Mutating a nanobody against a DUF4440 domain-containing protein

The target was a DUF4440 domain-containing protein with this sequence: MLDNTLFHAAHSIHHVHVLIQEVFTRPAAETQATLEALMAVFADDFSMVGTAGNVFDRQQVEQLFHRAAGARPGLEIVVGDVRVVWQAGENVAVRYKETHRLPGGEQARWSLAILECSDRGVMWRCLHETATAQ

The starting binder was a nanobody, numbered sequentially rather than by an antibody scheme: QVQLVESGGGLVQAGGSLRLSCAASGSISSLNGVGWYRQAPGKQRELVAVIAKNGRTKYADSVEGRSTISSDNAKNTVYLQLSSLKPEDTAVYYCNALRITEDGLLRIDMYWGQGTQVTVSS

Structure prediction before any mutation:
Amino acid sequence: MLDNTLFHAAHSIHHVHVLIQEVFTRPAAETQATLEALMAVFADDFSMVGTAGNVFDRQQVEQLFHRAAGARPGLEIVVGDVRVVWQAGENVAVRYKETHRLPGGEQARWSLAILECSDRGVMWRCLHETATAQ
Amino acid sequence: QVQLVESGGGLVQAGGSLRLSCAASGSISSLNGVGWYRQAPGKQRELVAVIAKNGRTKYADSVEGRSTISSDNAKNTVYLQLSSLKPEDTAVYYCNALRITEDGLLRIDMYWGQGTQVTVSS
């Protein structure tokens, strides 16, 4: 039971960040398919809190990614320190470290994601990001 | 650190069979599960099959009845046997492994191979 849900959750966390990296790094004219795949993982009522403390709903997150397209050529996003902090049935809360690397340095955040894992896929319901002091 | 190397991919005619292998650099008995994922052009990566440390298996609906996942702990290798192959099975197949450790909270370490291409012609 735990192993199947954890496989799906871990895969989604890593894959979503590959897609986000592609949005930031590919020319904006080439990102439409990536943006569609990325937005498909978010629930209709998805919300997130960014590192500056702003709250975004799903539509605002989509606008953010449209604005981000091609904005950080060379960005590498590394996911690590993945830990399950809560699970109830198909729902998991997973904390992980998300490090953004550019030639001029790196910035990290602790991310907490609430994921609904089903046989049809993983649905992201909430994301909360806290910047690290490094 | 665990390294995973896939092999056994290639070109096969529809209706044919392939056996994919995933060799691990460390003992697979230390892994909580090993799975196979695939990604077709323009699609998201999807689960194909997983085998847990206790030997339980699970299959995606798209390959149920046409696939078998198994492990050989002595060879540190997990196999995916695919039969009755269809053109829609064309994809890069990736081996994936999870190690779960408990140090206060459950820690998940995830490993991927670089993939092996399977192409099914009509």
């Amino acid at each position: 039971m735990l192993d199947n849900t954890l496989f799906h959750a871990a895969h989604s966390i890593h894959h979503v960040h590959v897609l986000i990296q592609e949005v930031f790094t590919r020319p904006a004219a080439e990102t439409q398919a990536t943006l569609e795949a990325l937005m498909a993982v978010f629930a209709d009522d998805f919300s997130m809190v960014g590192t500056a403390g702003n709250v975004f709903d799903r539509q605002q997150v989509e606008q953010l990614f449209h604005r981000a397209a091609g904005a950080r050529p060379g960005l590498e996003i590394v996911v690590g320190d993945v830990r399950v902090v809560w699970q109830a049935g198909e729902n998991v809360a997973v904390r992980y470290k998300e490090t953004h690397r550019l030639p001029g340095g790196e910035q990290a955040r602790w991310s907490l994601a609430i994921l609904e894992c089903s046989d049809r896929g993983v649905m992201w319901r909430c994301l909360h990001e806290t910047a690290t002091a490094q | 650190q665990v390294q995973l190397v896939e092999s056994g991919g290639g070109l096969v005619q529809a209706g044919g069979s392939l056996r994919l292998s995933c060799a691990a650099s460390g003992s697979i008995s230390s892994l909580n599960g090993v799975g196979w994922y695939r990604q077709a052009p323009g699609k998201q990566r999807e689960l194909v099959a997983v085998i847990a440390k206790n030997g339980r298996t699970k299959y995606a609906d798209s390959v149920e009845g046409r696939s078998t996942i198994s492990s050989d702990n002595a060879k540190n290798t997990v196999y995916l046997q695919l039969s009755s192959l269809k053109p829609e099975d064309t994809a890069v197949y990736y081996c994936n492994a999870l190690r779960i450790t408990e140090d206060g909270l459950l820690r998940i370490d995830m490993y991927w191979g670089q993939g092996t291409q399977v192409t099914v012609s009509s």

All structures and changes in binding described here were predicted, not measured.

The first mutant changed the binder's L to F at position 98 and M to Y at position 110, both in CDR3. The starting nanobody could not be placed reliably on the target, so neither residue had known contacts. In the model, the pair appeared to leave the nanobody worse at binding. The mutant's placement was also uncertain, leaving no structural explanation, and the starting sequence remained the working design.

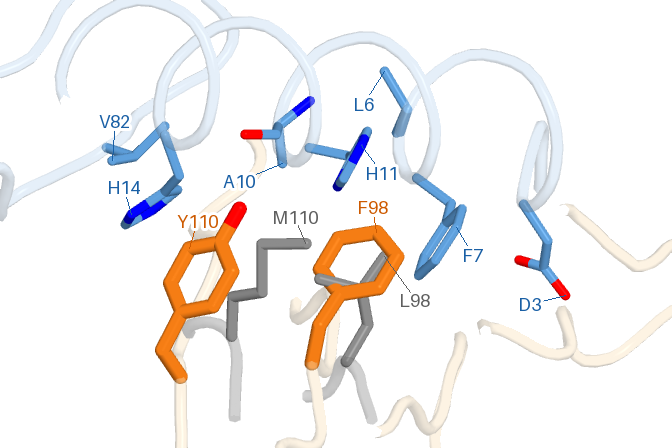
L98F and M110Y near target D3, L6, F7, A10, H11, H14 and V82, with old side chains gray, new ones orange and target residues blue. Each close-up shows one of several predicted models, with close polar atoms joined by dashes; the text goes by what most predictions agree on, which may be fewer bonds.

Next came V to M at position 50 in CDR2 and L to A at position 105 in CDR3, again without known contacts. Applied to the working design, they were predicted to disfavor binding. No dependable pose emerged to show why, and both were dropped.

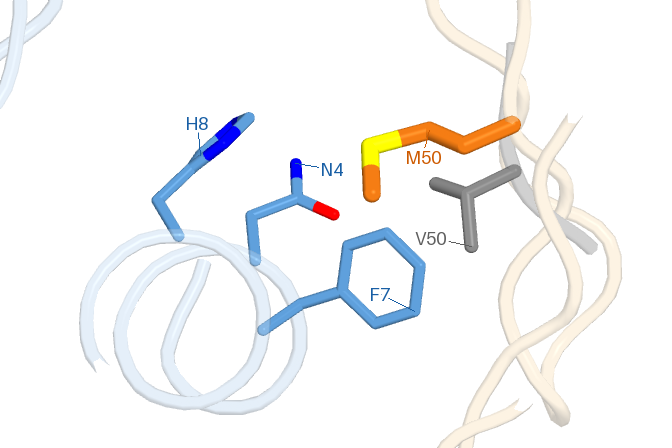
V50M near target N4, F7 and H8.

The third mutant changed A to F at position 52 in CDR2, where the alanine had no assignable partner. Computed binding went up sharply. The nanobody now had a credible pose, with F52 against target D3, N4 and F7 in the N-terminal helix. The ring probably covered a patch that a methyl group could not reach. This became the working design.

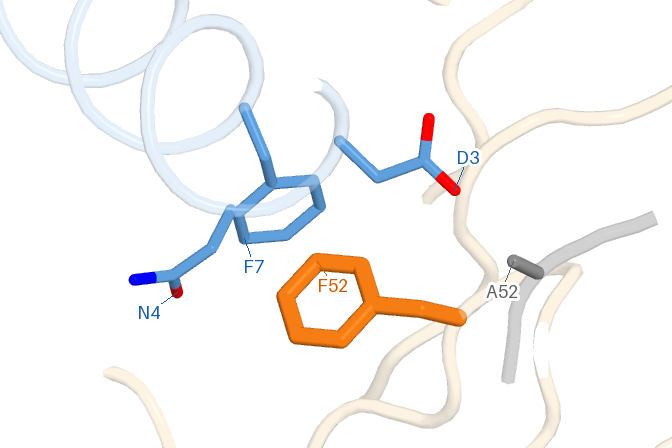
A52F with target D3, N4 and F7.

L to G at position 106 removed a CDR3 side chain that rested on target V84, a strand residue to which its backbone also hydrogen-bonded. This mutant's affinity was estimated to be far lower than the working design's. The hydrogen bond survived, but the packing was gone. Lost hydrophobic contact and glycine's flexibility were the likely costs, and L106 stayed.

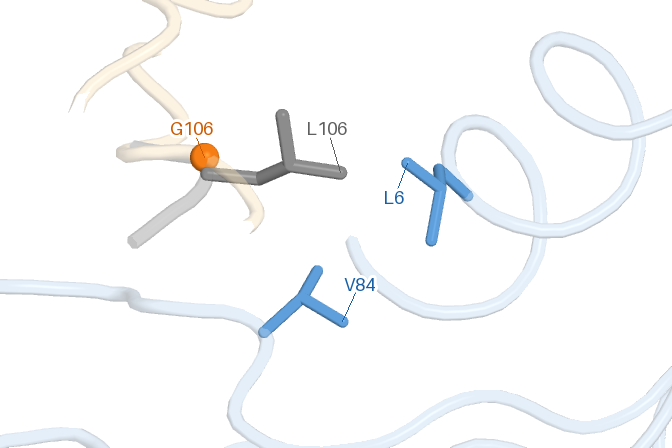
L106G with target L6 and V84.

Two CDR3 mutations followed, N to V at position 96 and I to S at position 108. N96 touched and hydrogen-bonded to target H11, while I108 lay against target A10, V82 and V84 and paired its backbone with V82. The prediction pointed to a large loss in affinity. The mutant could no longer be placed with confidence and was discarded. Valine's side chain cannot hydrogen-bond and serine offers little hydrophobic surface, so either could have been responsible.

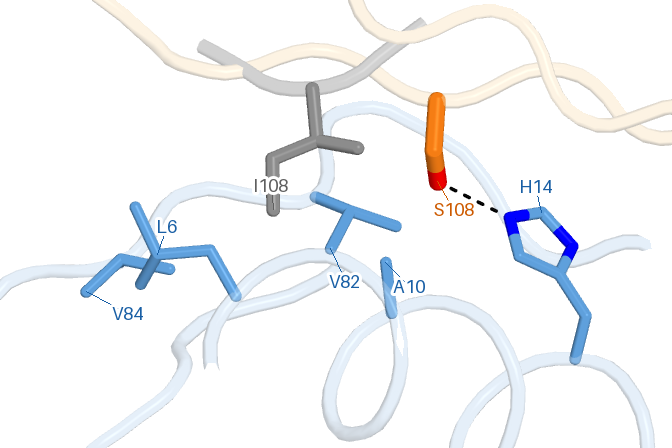
I108S among target L6, A10, H14, V82 and V84.

L to I at position 106 replaced the leucine on target V84 with its isomer. In the model, this appeared to leave the nanobody much worse at binding. I106 touched target L6 and V84, but the backbone hydrogen bond disappeared, and binder I108 lost contact with V84. Isoleucine branches at the beta carbon, next to the backbone, which may have disturbed the fit against the strand. Leucine was retained.

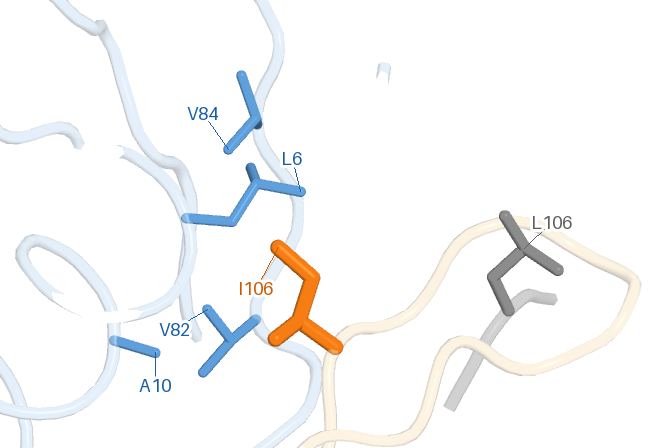
L106I with target L6, A10, V82 and V84, the old binder overlaid on the new pose.

R to L at position 107 replaced a CDR3 arginine that lay against target R83, bringing like charges close together. The mutation was predicted to disfavor binding. L107 still touched R83 and the apparent repulsion was gone, so the contacts did not explain the loss. R107 stayed, a reminder that neighboring like charges do not always mark something to fix.

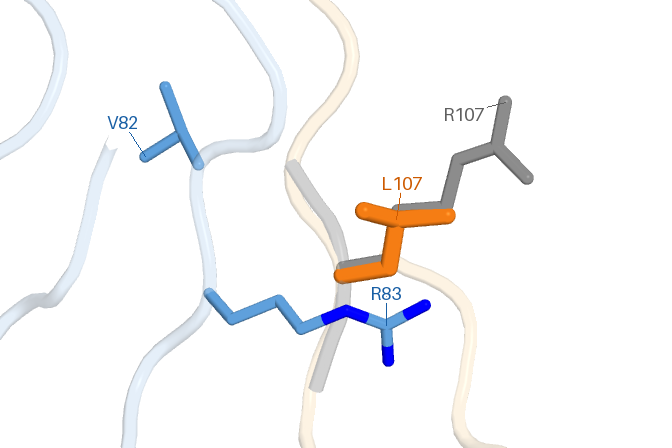
R107L beside target V82 and R83.

The next mutant combined R to N at position 56 in CDR2 with L to F at position 106. R56 had no stable target contact, and L106 sat on target V84. Computed binding was about flat, so the working design stood. N56 grazed target M1. F106 kept the backbone bond and V84 contact while reaching target L2 and L6, and binder L105 gained contact with target V84 and W86. Position 106 seemed to tolerate a larger hydrophobic residue, though the added contacts brought no net benefit.

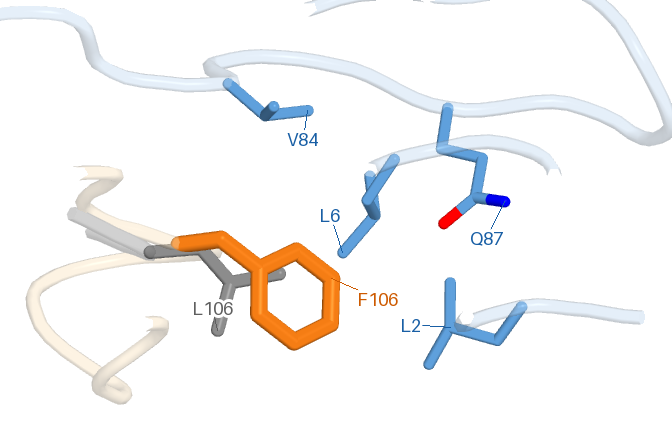
L106F with target L2, L6, V84 and Q87.

R to K at position 56 was then paired with I to L at position 108. R56 had no steady partner, whereas I108 touched target A10, V82 and V84. Affinity was estimated to be higher than the working design's, and both mutations were carried forward. L108 kept those contacts and the backbone bond to V82 and also reached target L6, although binder K58 lost a hydrogen bond to target H8. Since K56 made no lasting contact, better filling of the space between helix and strand was a plausible reason, but neither mutation was tested alone.

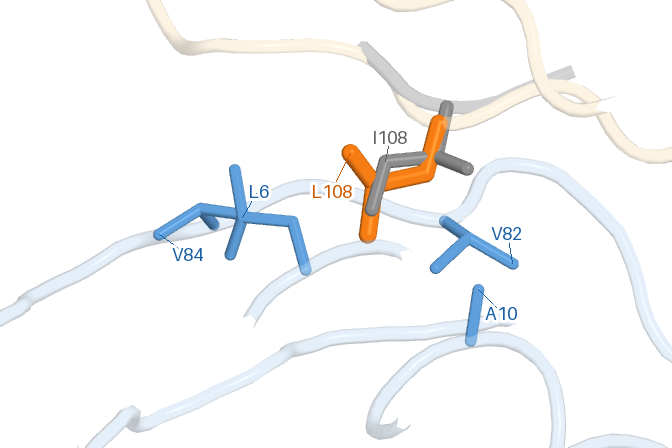
I108L among target L6, A10, V82 and V84.

L to D at position 106 and L to I at position 108 altered both leucines on target V84, the latter also touching L6, A10 and V82. The computed result suggested a large loss in affinity, and neither was kept. Both backbone bonds persisted and D106 still touched V84, but I108 fell short of L6. Placing a carboxylate against a hydrophobic surface was probably costly, though its share could not be separated from the reversion at 108.

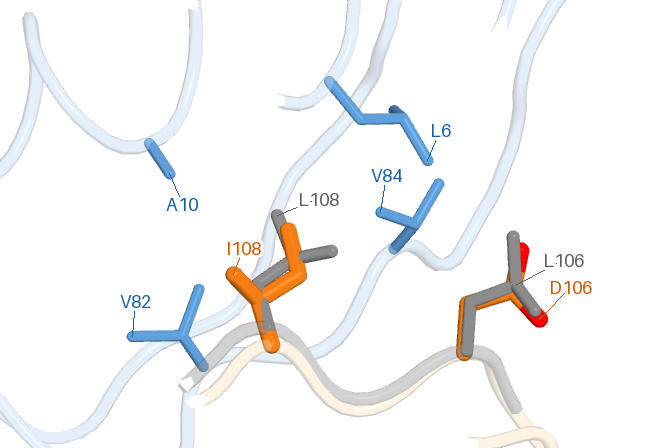
L106D and L108I with target L6, A10, V82 and V84.

G to V at position 33 in CDR1 came with F to N at position 52. G33 only brushed target F7, while F52 covered target D3, N4 and F7. In the model, the pair appeared to leave binding no better or worse, and the working design was unchanged. N52 made no steady contact, but V33 met D3 and F7. Binder N96 and M110 also gained contact with F7, while binder D103 lost its salt bridge to target R83. Valine may have compensated for the missing ring by covering much of the same patch.

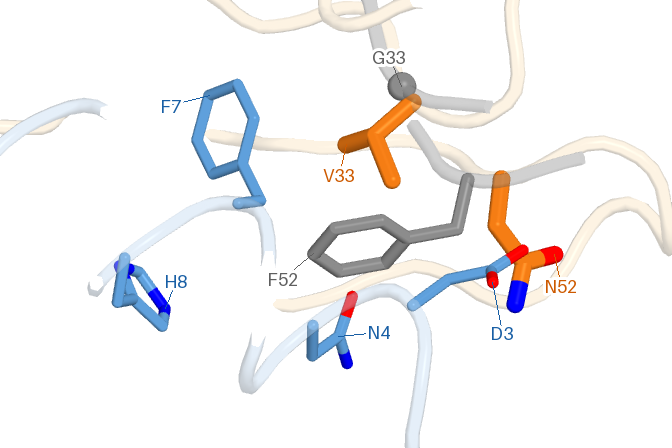
G33V and F52N with target D3, N4, F7 and H8.

G to A at position 33 added just a methyl group where glycine skimmed target F7. Applied to the working design, it was predicted to favor binding, and it was adopted. A33 settled against F7, as did binder framework residue L47, and binder K58 met target N4. The methyl probably filled a small gap beside the ring and may also have steadied CDR1.

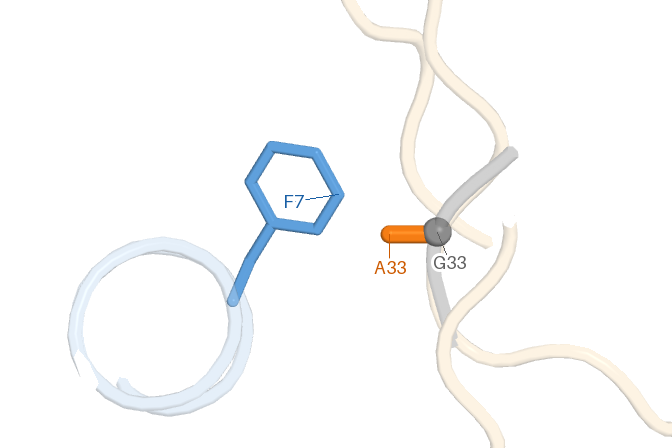
G33A beside target F7.

In CDR2, F to L at position 52 was combined with K to R at position 53. F52 lay on target D3, N4 and F7, and K53 only just reached D3. Predicted binding stayed roughly level, and neither mutation was taken up. L52 touched target M1, D3 and N4 but not F7, binder L47 also lost F7, and R53 remained marginal. Leucine seemed bulky enough to cover this end of the helix, suggesting that an aromatic ring was not essential.

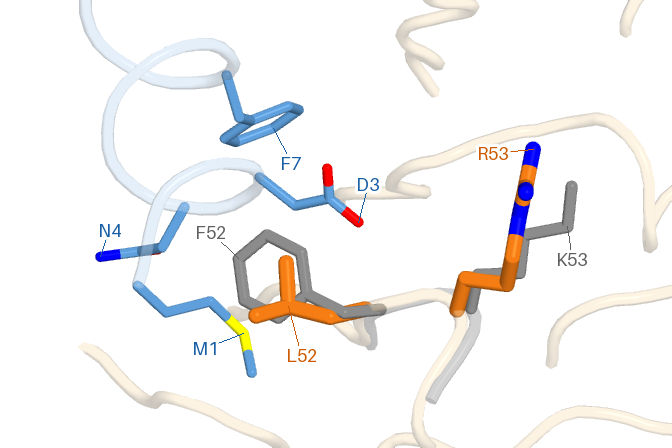
F52L and K53R with target M1, D3, N4 and F7.

L to H at position 98 and L to Y at position 105 changed two CDR3 leucines, the first resting on target L6 and F7 and the second on target R83 and V85. The mutant's affinity was estimated to be far below the working design's, so both leucines stayed. H98 kept only F7, and Y105 touched V84 and V85. Binder L47 lost target F7 and binder M110 lost target A10, although binder K58 gained a hydrogen bond to target N4. A polar histidine may have suited the hydrophobic helix face poorly, or the larger tyrosine may have shifted the loop.

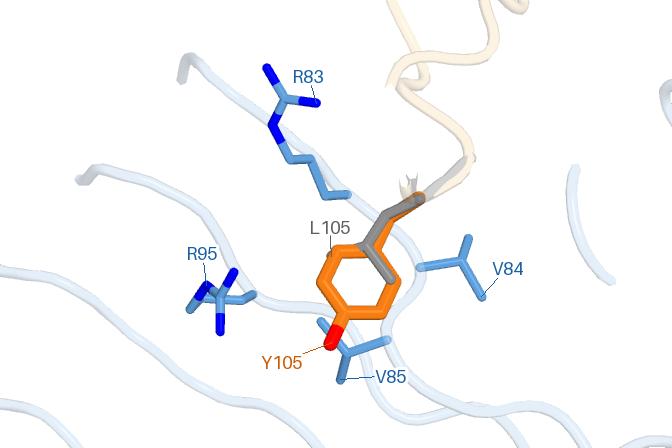
L105Y with target R83, V84, V85 and R95.

N to K at position 32 in CDR1 accompanied L to V at position 106. N32 lightly touched target D3, and L106 lay on target V84. The prediction read as a loss in affinity, and the pair was set aside. K32 rested against D3, and V106 kept both the packing and the backbone bond, so the contacts offered no clear cause. A shorter, beta-branched residue at 106 fitted the earlier pattern, but K32 could also have contributed.

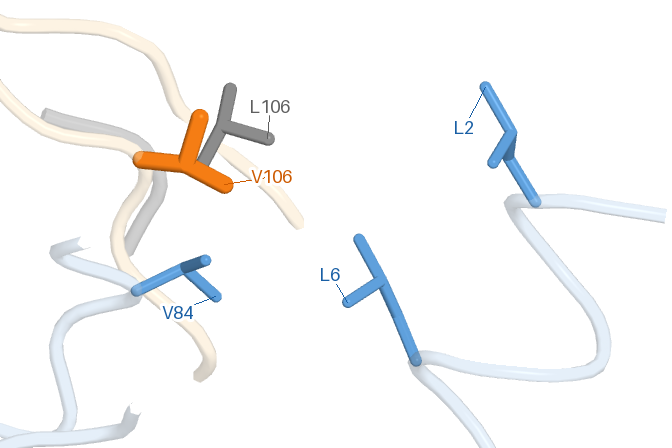
L106V with target L2, L6 and V84.

The best design carried G to A at position 33, A to F at position 52, R to K at position 56 and I to L at position 108. It had a confidently modelled interface and was predicted to bind far better than the starting nanobody.

Its sequence was: QVQLVESGGGLVQAGGSLRLSCAASGSISSLNAVGWYRQAPGKQRELVAVIFKNGKTKYADSVEGRSTISSDNAKNTVYLQLSSLKPEDTAVYYCNALRITEDGLLRLDMYWGQGTQVTVSS

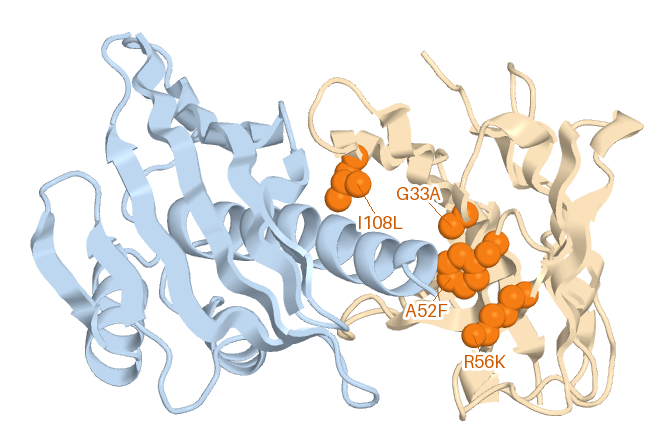
The final complex, with the target pale blue, the binder pale orange and side chains that differ from the start as orange spheres.

The predictions favored a binder that covered the target's N-terminal helix and neighboring strand with hydrophobic side chains. Target F7 was the hub, surrounded by binder A33, Y37, L47, V50, F52, L98 and M110. Farther along the helix, binder Y37, M110 and W112 met target H11, and binder R45 hydrogen-bonded to target H15. The favored arrangement placed alanine at 33 and a bulky hydrophobic residue at 52, with asparagine at 52 tolerated in the one mutant that also had valine at 33.

Along the strand, the predictions favored backbone pairing of binder positions 106 and 108 with target V84 and V82, with leucine at both and arginine between them. Position 106 did best with a sizable hydrophobic side chain unbranched at the beta carbon, either leucine or apparently phenylalanine. The clearest things to avoid were glycine or isoleucine at 106 and leucine at 107. Valine at 106, polar or charged residues at 98, 106 or 108, and replacements for leucine at 105 also looked unfavorable, though that evidence came only from paired mutations.